Design review of a minibinder against a Pseudomonadota histone acetyltransferase

The target is a histone acetyltransferase from Pseudomonadota, possibly a single domain of the full protein.

Target sequence: MASALADLFTLAVQHIDDAFYSTAEKAAWAPQPPDYERWQQRLAGKRPWVAVCQEMPIGFIELDDDGHIDCAYVHPDWQRCGVMTALYRGLEVAAAERGVSRLYVEASEVAKPFFARQGFTLLGKNHVQRGEHILVNYLMENYLLEKAC

The site spans a target strand from W49 to C53, the neighbouring loop residues R47 and Q54, a loop from D77 to G82, and a helix running from V83 to R98. The binder has 73 residues.

Starting binder sequence: MKWQKAKNVKEYLKNYNPILNAEIEPGKRISYIAILQNKEGKFRPLLLTEEQFEEVLKEFKEAGGKLVRKFRL

The predicted pose of the binder on its target:
Amino acid sequence: MASALADLFTLAVQHIDDAFYSTAEKAAWAPQPPDYERWQQRLAGKRPWVAVCQEMPIGFIELDDDGHIDCAYVHPDWQRCGVMTALYRGLEVAAAERGVSRLYVEASEVAKPFFARQGFTLLGKNHVQRGEHILVNYLMENYLLEKAC
Amino acid sequence: MKWQKAKNVKEYLKNYNPILNAEIEPGKRISYIAILQNKEGKFRPLLLTEEQFEEVLKEFKEAGGKLVRKFRL
Repeated sequence: MASALADLFTLAVQHIDDAFYSTAEKAAWAPQPPDYERWQQRLAGKRPWVAVCQEMPIGFIELDDDGHIDCAYVHPDWQRCGVMTALYRGLEVAAAERGVSRLYVEASEVAKPFFARQGFTLLGKNHVQRGEHILVNYLMENYLLEKAC
Repeated sequence: MKWQKAKNVKEYLKNYNPILNAEIEPGKRISYIAILQNKEGKFRPLLLTEEQFEEVLKEFKEAGGKLVRKFRL
């Protein structure tokens, strides 16, 4: 599972249109080959929501105990099929049942419209160094209404 | 994909961290998350297209199970 998710992450990043991130920026974001040992260690401490089709992972999303969404990726062949919406909705339901009142994420240019449609509010730009590149992402948050009072 | 034991659907959803299952091909759209309960009282999620929803529920109900939650996307 860990190596399959590492490959899925890498494929999803490489599929992003160069209008959003250059080839060099995408390579810095998702180095090839993936560090499979690091992915295995990382996932040992996390239990992502994973969508599968015929036992192949087609998307995943991660939620930390404090409401942080760490990864949200979909296989390019299944993009615009509702996979991330389903993964996020499952995450949101579980967060609400756990009493988590606030979700937050550092969204890429590509992910920003998705999280906006889920009701996330933009807080600001974030600058992240990856090797010799500085990548921009966007800090966004969503307060779950059950806890909003 | 495995059926999971829980006290009730609320506890299942609270601790919900399962692998979802999508029986679709590229270009098909997922319209629902269905939370199913079998006759032994165990739970699982399923991702369904609009076309799959009624047929899968019919087959599952004939096996003695029930739909306990539905989320339209």

At the start, the binder's first strand pairs with the target strand, the following loop lies along target W78 and C81, and its first helix and later strands meet the target helix. All structures and binding outcomes here are computational predictions, not measurements. Each candidate is made from, and compared with, the best design so far, called the template. Edits always refer to the binder.

The first candidate, I24D/K28I/F71R, ranks far worse than the starting design. No reliable pose is predicted, so its contacts cannot be read. In the template, binder I24 rests against target W78 and F71 against target V93, while K28 only grazes target C81. Putting charges at two hydrophobic contacts is a plausible cause, but the edits cannot be separated.

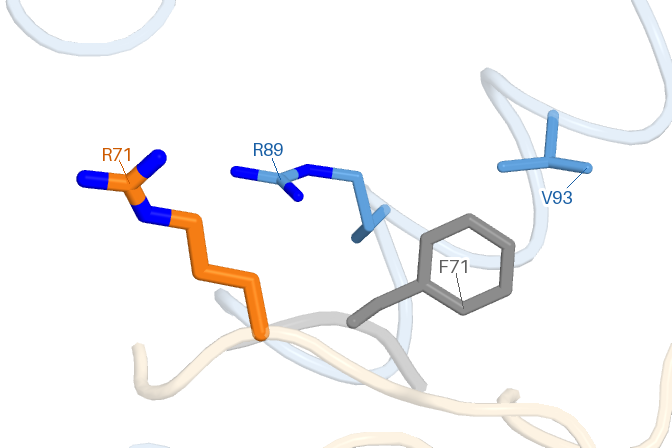
F71R near target R89 and V93, with the variant laid onto the earlier pose; the old side chain is gray, the new one orange and the target's residues blue. Throughout, dashed lines are the polar contacts of just the one model drawn; some don't hold up in repeat predictions, and the text doesn't count them.

With K14M, in the binder's first helix, computed binding goes down. The lysine lies against target E97 and R98, and its backbone hydrogen-bonds to R98. Methionine keeps that bond and the E97 contact but no longer leans on R98, and binder L13 loses target V93. A positive charge beside the acidic E97 may be useful here.

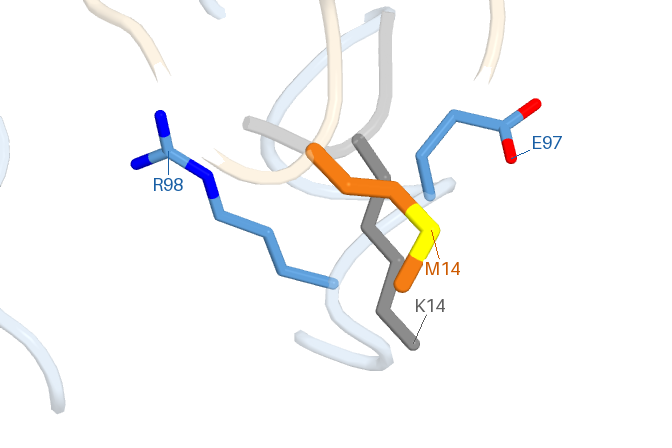
K14M beside target E97 and R98.

A22I/P26L/I30T ranks far worse, and the prediction yields no trustworthy complex. In the template, binder A22 and I30 make backbone hydrogen bonds with target V52 and C81, I30 also touches V83, and P26 sits on D77 and W78. A branched side chain at 22 could crowd the strand pairing, and threonine at 30 offers less hydrophobic surface, though neither is tested alone.

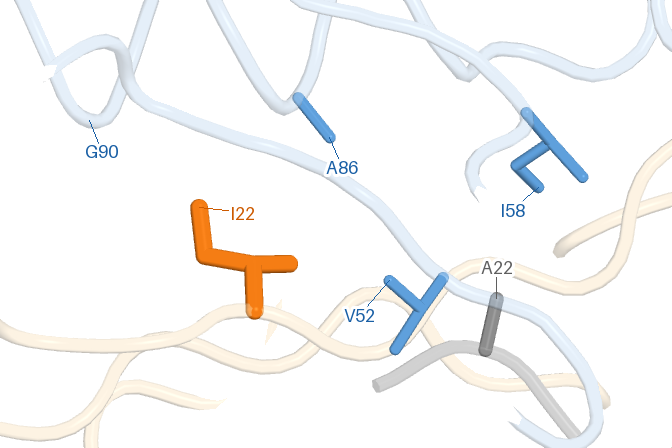
A22I among target V52, I58, A86 and G90, with the variant laid onto the earlier pose.

L20F improves predicted binding and becomes the template. Both residues sit in the binder's first strand, pair through the backbone with target V50 and V52, and touch target L87. The larger ring probably fills the hydrophobic space between the target's strand and helix more fully. Nearby, binder N17 gains contact with target W49 and a hydrogen bond to R98, and binder I24 gains a backbone hydrogen bond to W78, while Y16 loses its hold on W49.

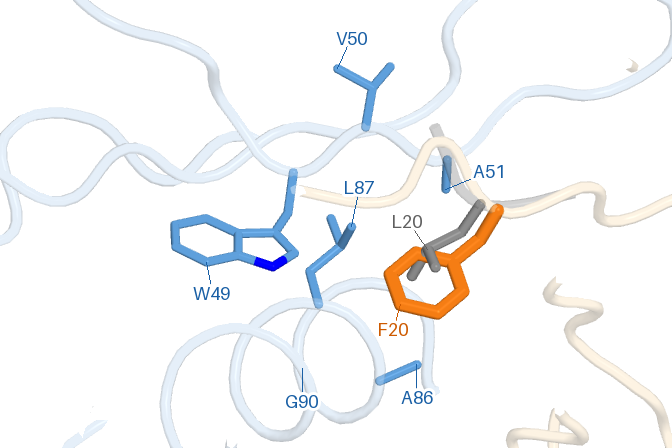
L20F surrounded by target W49, V50, A51, A86, L87 and G90.

Computed binding falls with K61E, and the edit is dropped. This position, in the binder's second helix, has no stable contact with the target as either residue. Elsewhere, binder I24 trades its hydrogen bond to target W78 for simple contact, and K14 slips off target R98. The contacts do not explain how a distant charge reversal causes this.

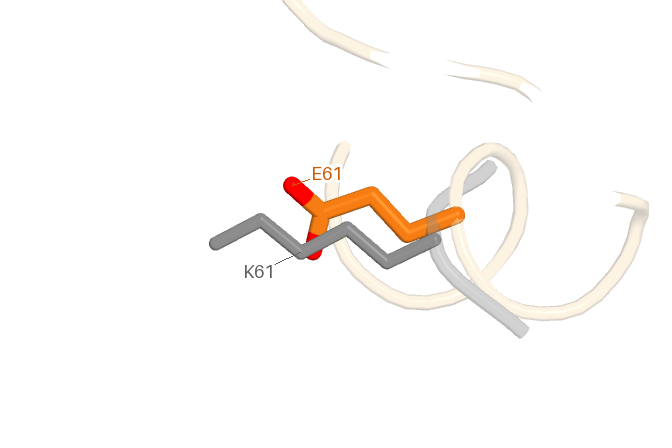
K61E on the binder, with no target residue near enough to be drawn.

F20R reduces predicted binding sharply. The backbone still pairs with target V50 and V52, but the contact with L87 disappears, and binder N17 loses its hydrogen bonds to target R47 and R98 along with its W49 contact. Since leucine is workable and phenylalanine ranks better, the likely problem is a charged group in a hydrophobic space.

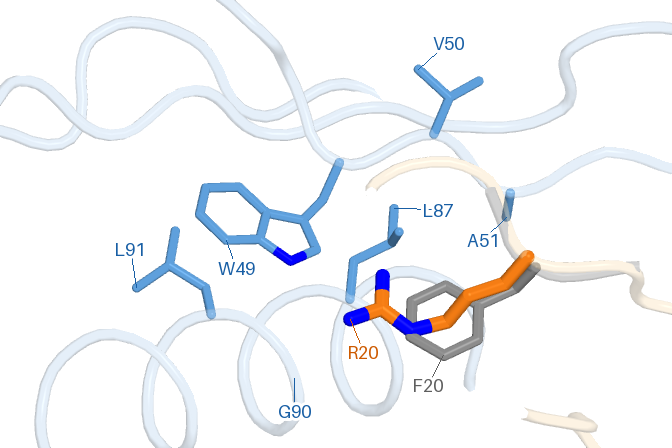
F20R among target W49, V50, A51, L87, G90 and L91.

The K14E candidate ranks far below the template. Glutamate gives up the lysine's contacts with target E97 and R98, and its backbone bonds to target R47 instead. Binder N17 also loses its hydrogen bond to R98. Repulsion from E97 would fit the pattern at this position, where removing the positive charge costs something and reversing it costs a great deal.

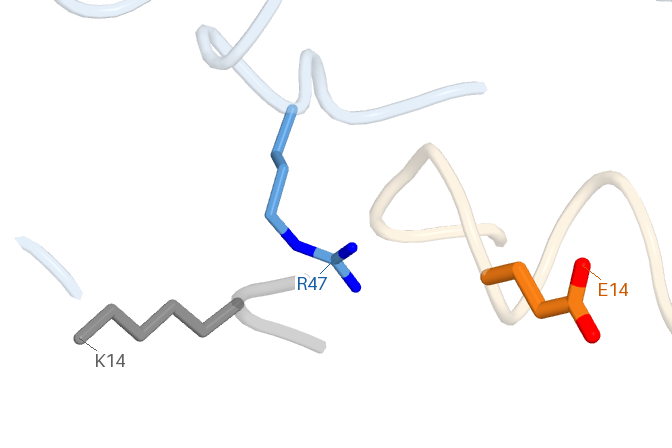
K14E near target R47, with the old binder laid onto the new pose.

P26M leaves predicted binding essentially unchanged, so the template keeps its proline. Methionine covers the same target residues, D77 and W78, while the backbone hydrogen bond from binder I24 to W78 is lost. This loop position appears to accept either nonpolar side chain, with no evident reward for extra length.

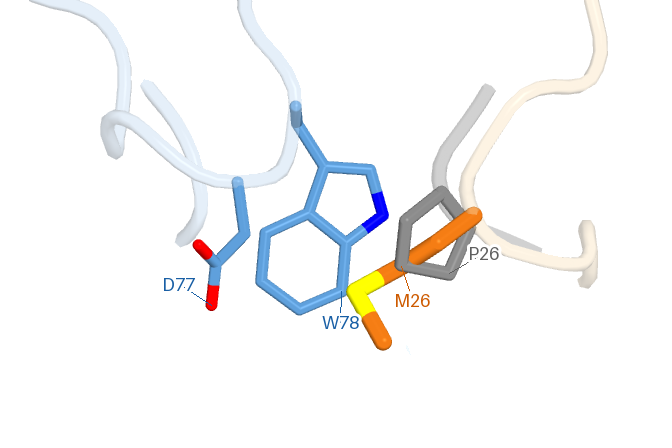
P26M against target D77 and W78.

For K10E/I24K/L47I, computed binding drops steeply. Binder position 10 only brushes target E97 before and after, but now carries the same charge as that residue. Lysine at 24 loses the backbone hydrogen bond to target W78 and hardly reaches it, while isoleucine at binder position 47 keeps the leucine's contact with target A86. The first two edits look more suspect, but none is isolated.

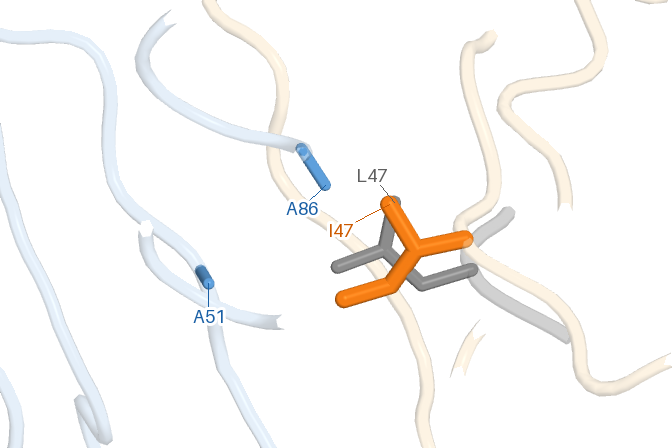
L47I near target A51 and A86.

N21K ranks better and is carried forward. Asparagine and lysine alike make only glancing contact with target V52 from the binder's first strand, and the only change noted elsewhere is that binder I30 loses contact with target G82. The contacts therefore do not account for the gain. Attraction to the nearby target E55 is possible, though no salt bridge to it is seen.

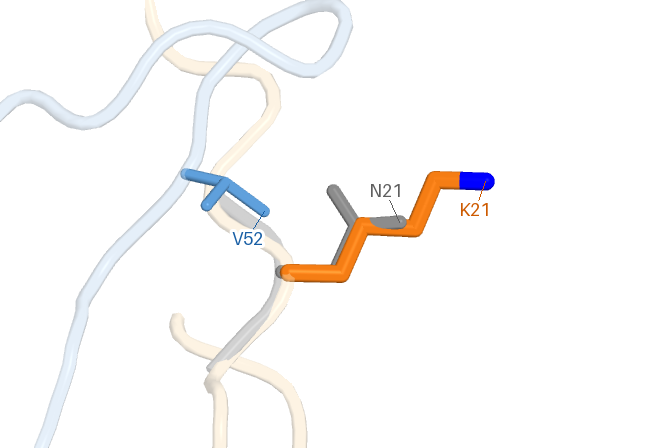
N21K beside target V52.

Predicted binding is reduced by K10H/N17M/K21R. Histidine at 10 replaces the template's salt bridge to target E97 with a hydrogen bond. Methionine at 17 still touches target R47 and W49, but cannot make the asparagine's hydrogen bonds to the R47 backbone and to R98. Binder E23 also lets go of target Q54. Arginine at 21 does form a salt bridge with target E55, yet any benefit seems outweighed by the losses.

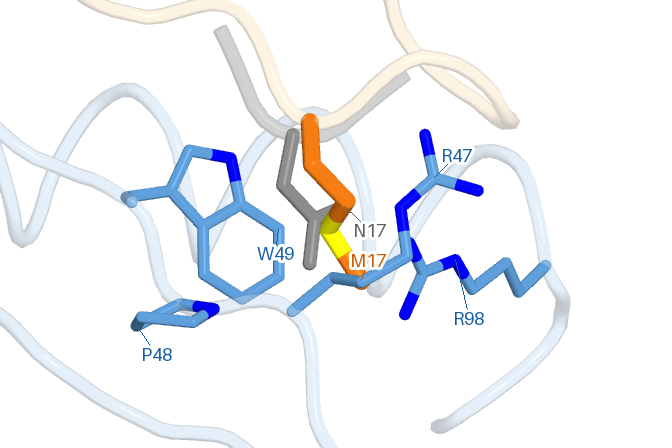
N17M among target R47, P48, W49 and R98.

Computed binding goes up with E23D/K42E/A63K, which becomes the template. In the loop after the binder's first strand, aspartate keeps the glutamate's hydrogen bond to the backbone of target Q54 while shedding its other contacts with C53 and Q54. Positions 42 and 63 have no lasting target contact before or after. A shorter side chain might hold the bond with less loss of flexibility, but the contacts show no clear gain and no single edit can take the credit.

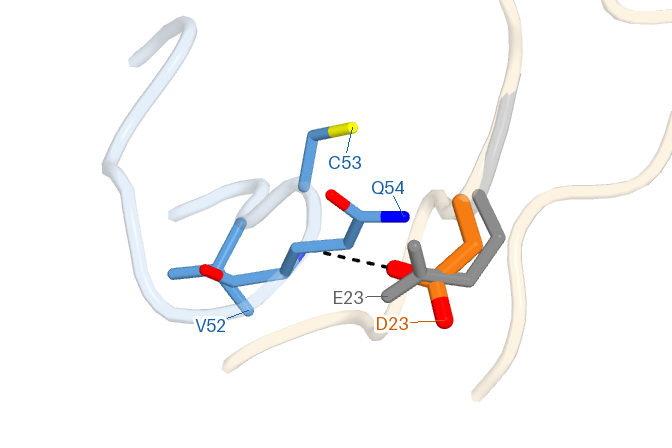
E23D next to target V52, C53 and Q54.

N17K ranks much worse. Lysine retains contact with target R47 but loses W49 and the hydrogen bonds to the R47 backbone and R98. The salt bridge between binder K10 and target E97 goes too. The small, neutral amide of asparagine seems well suited to bridging these two arginines, whereas lysine brings another positive charge between them.

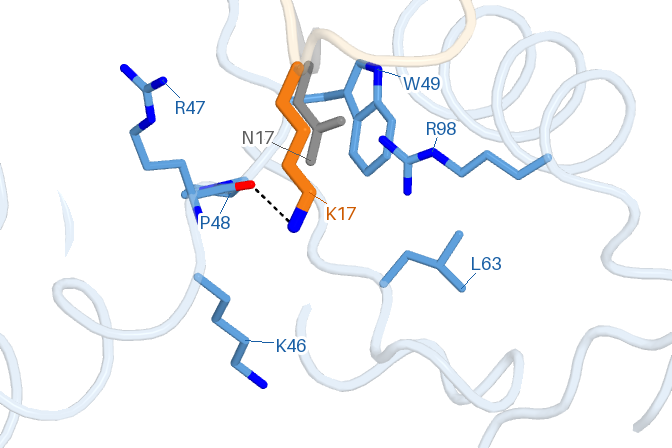
N17K with target K46, R47, P48, W49, L63 and R98.

D23P causes a large fall in predicted binding. Proline cannot make the side-chain hydrogen bond to the backbone of target Q54, and it finds no other steady contact. Both glutamate and aspartate make that bond, which suggests it matters, although proline may also distort the binder's loop.

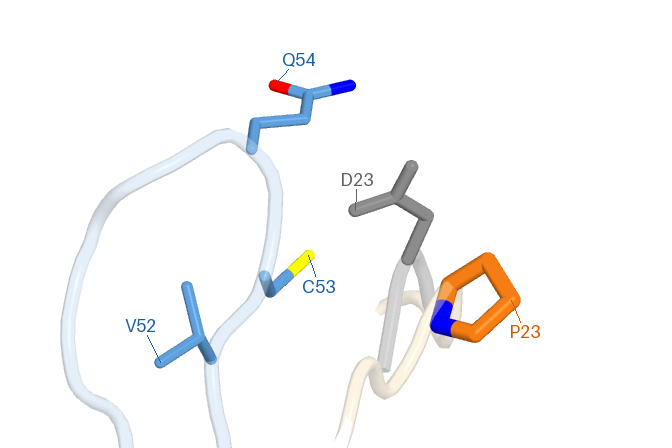
D23P near target V52, C53 and Q54.

With F71I, in the binder's fourth strand, the ranking stays about level and the edit is not kept. Phenylalanine touches target R89 and V93, while isoleucine reaches only V93. Binder L13 exchanges its V93 contact for a backbone hydrogen bond to target R98, and K10 loses its salt bridge to target E97. A hydrophobic side chain against V93 appears sufficient, with or without a ring.

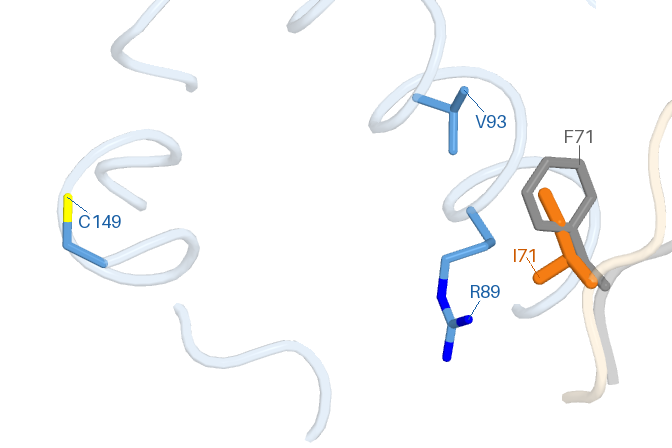
F71I near target R89, V93 and C149.

K21P lowers computed binding. Like lysine, proline scarcely meets target V52, but binder D23 loses its hydrogen bond to target Q54, while F20 gains contact with target W49. Position 21 lies between the residues that pair with the target strand, so a constrained proline backbone may disturb the path toward D23.

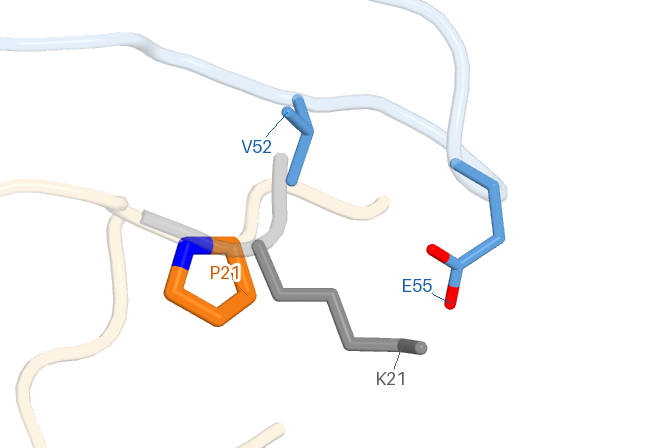
K21P beside target V52 and E55.

N17W/P18N/F20I ranks far worse. Tryptophan at 17 lies against target G90 and V93 and bonds through its backbone to W49, abandoning the hydrogen bonds to R47 and R98. Asparagine at 18 keeps the proline's contacts with target W49 and V50 and adds hydrogen bonds to R47 and the P48 backbone. Isoleucine at 20 preserves strand pairing but loses target L87. The new contacts evidently do not compensate, and the losses at 17 and 20 echo earlier candidates, though the blame cannot be divided.

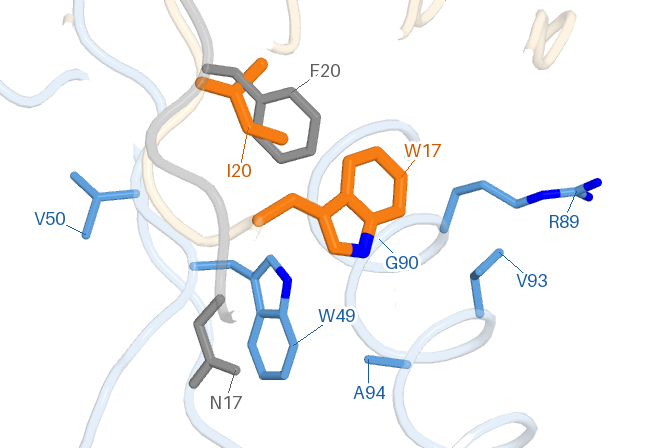
N17W and F20I among target W49, V50, R89, G90, V93 and A94, with the old binder laid onto the new pose.

The best design overall carries L20F/N21K/E23D/K42E/A63K. It ranks far better than the start, and its interface is predicted with confidence.

Final binder sequence: MKWQKAKNVKEYLKNYNPIFKADIEPGKRISYIAILQNKEGEFRPLLLTEEQFEEVLKEFKEKGGKLVRKFRL

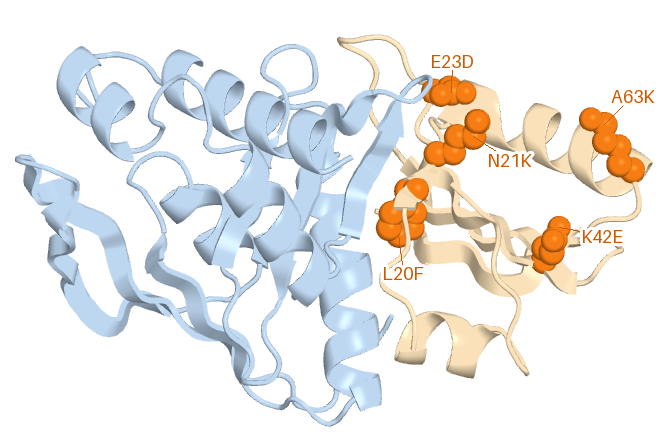
The whole final complex, with the target pale blue, the binder pale orange and side chains that differ from the start as orange spheres.

The predictions favor a binder that extends the target's sheet, with the backbone of binder positions 18, 20 and 22 pairing with target V50 and V52. Along that stretch they favor phenylalanine at 20 against target L87, asparagine at 17 bridging target R47 and R98, lysine at 21, and an acidic residue at 23 bonding to the Q54 backbone. Lysine is preferred at 14, beside target E97, and the final design also has binder K10 in a salt bridge with that residue.

The rest of the modelled interface is largely nonpolar. Binder L13 and F71 cover target V93, I30 meets V83, and I33, L47 and L73 gather around A86, though most of these are not tested singly. Positions 26 and 71 tolerate the other hydrophobic residue tried at each. The predictions argue against arginine at 20, glutamate or methionine at 14, lysine at 17, proline at 21 or 23, and glutamate at the remote position 61. Charged residues at 24 appear only in combinations that rank far worse, so isoleucine remains the safer choice beside target W78.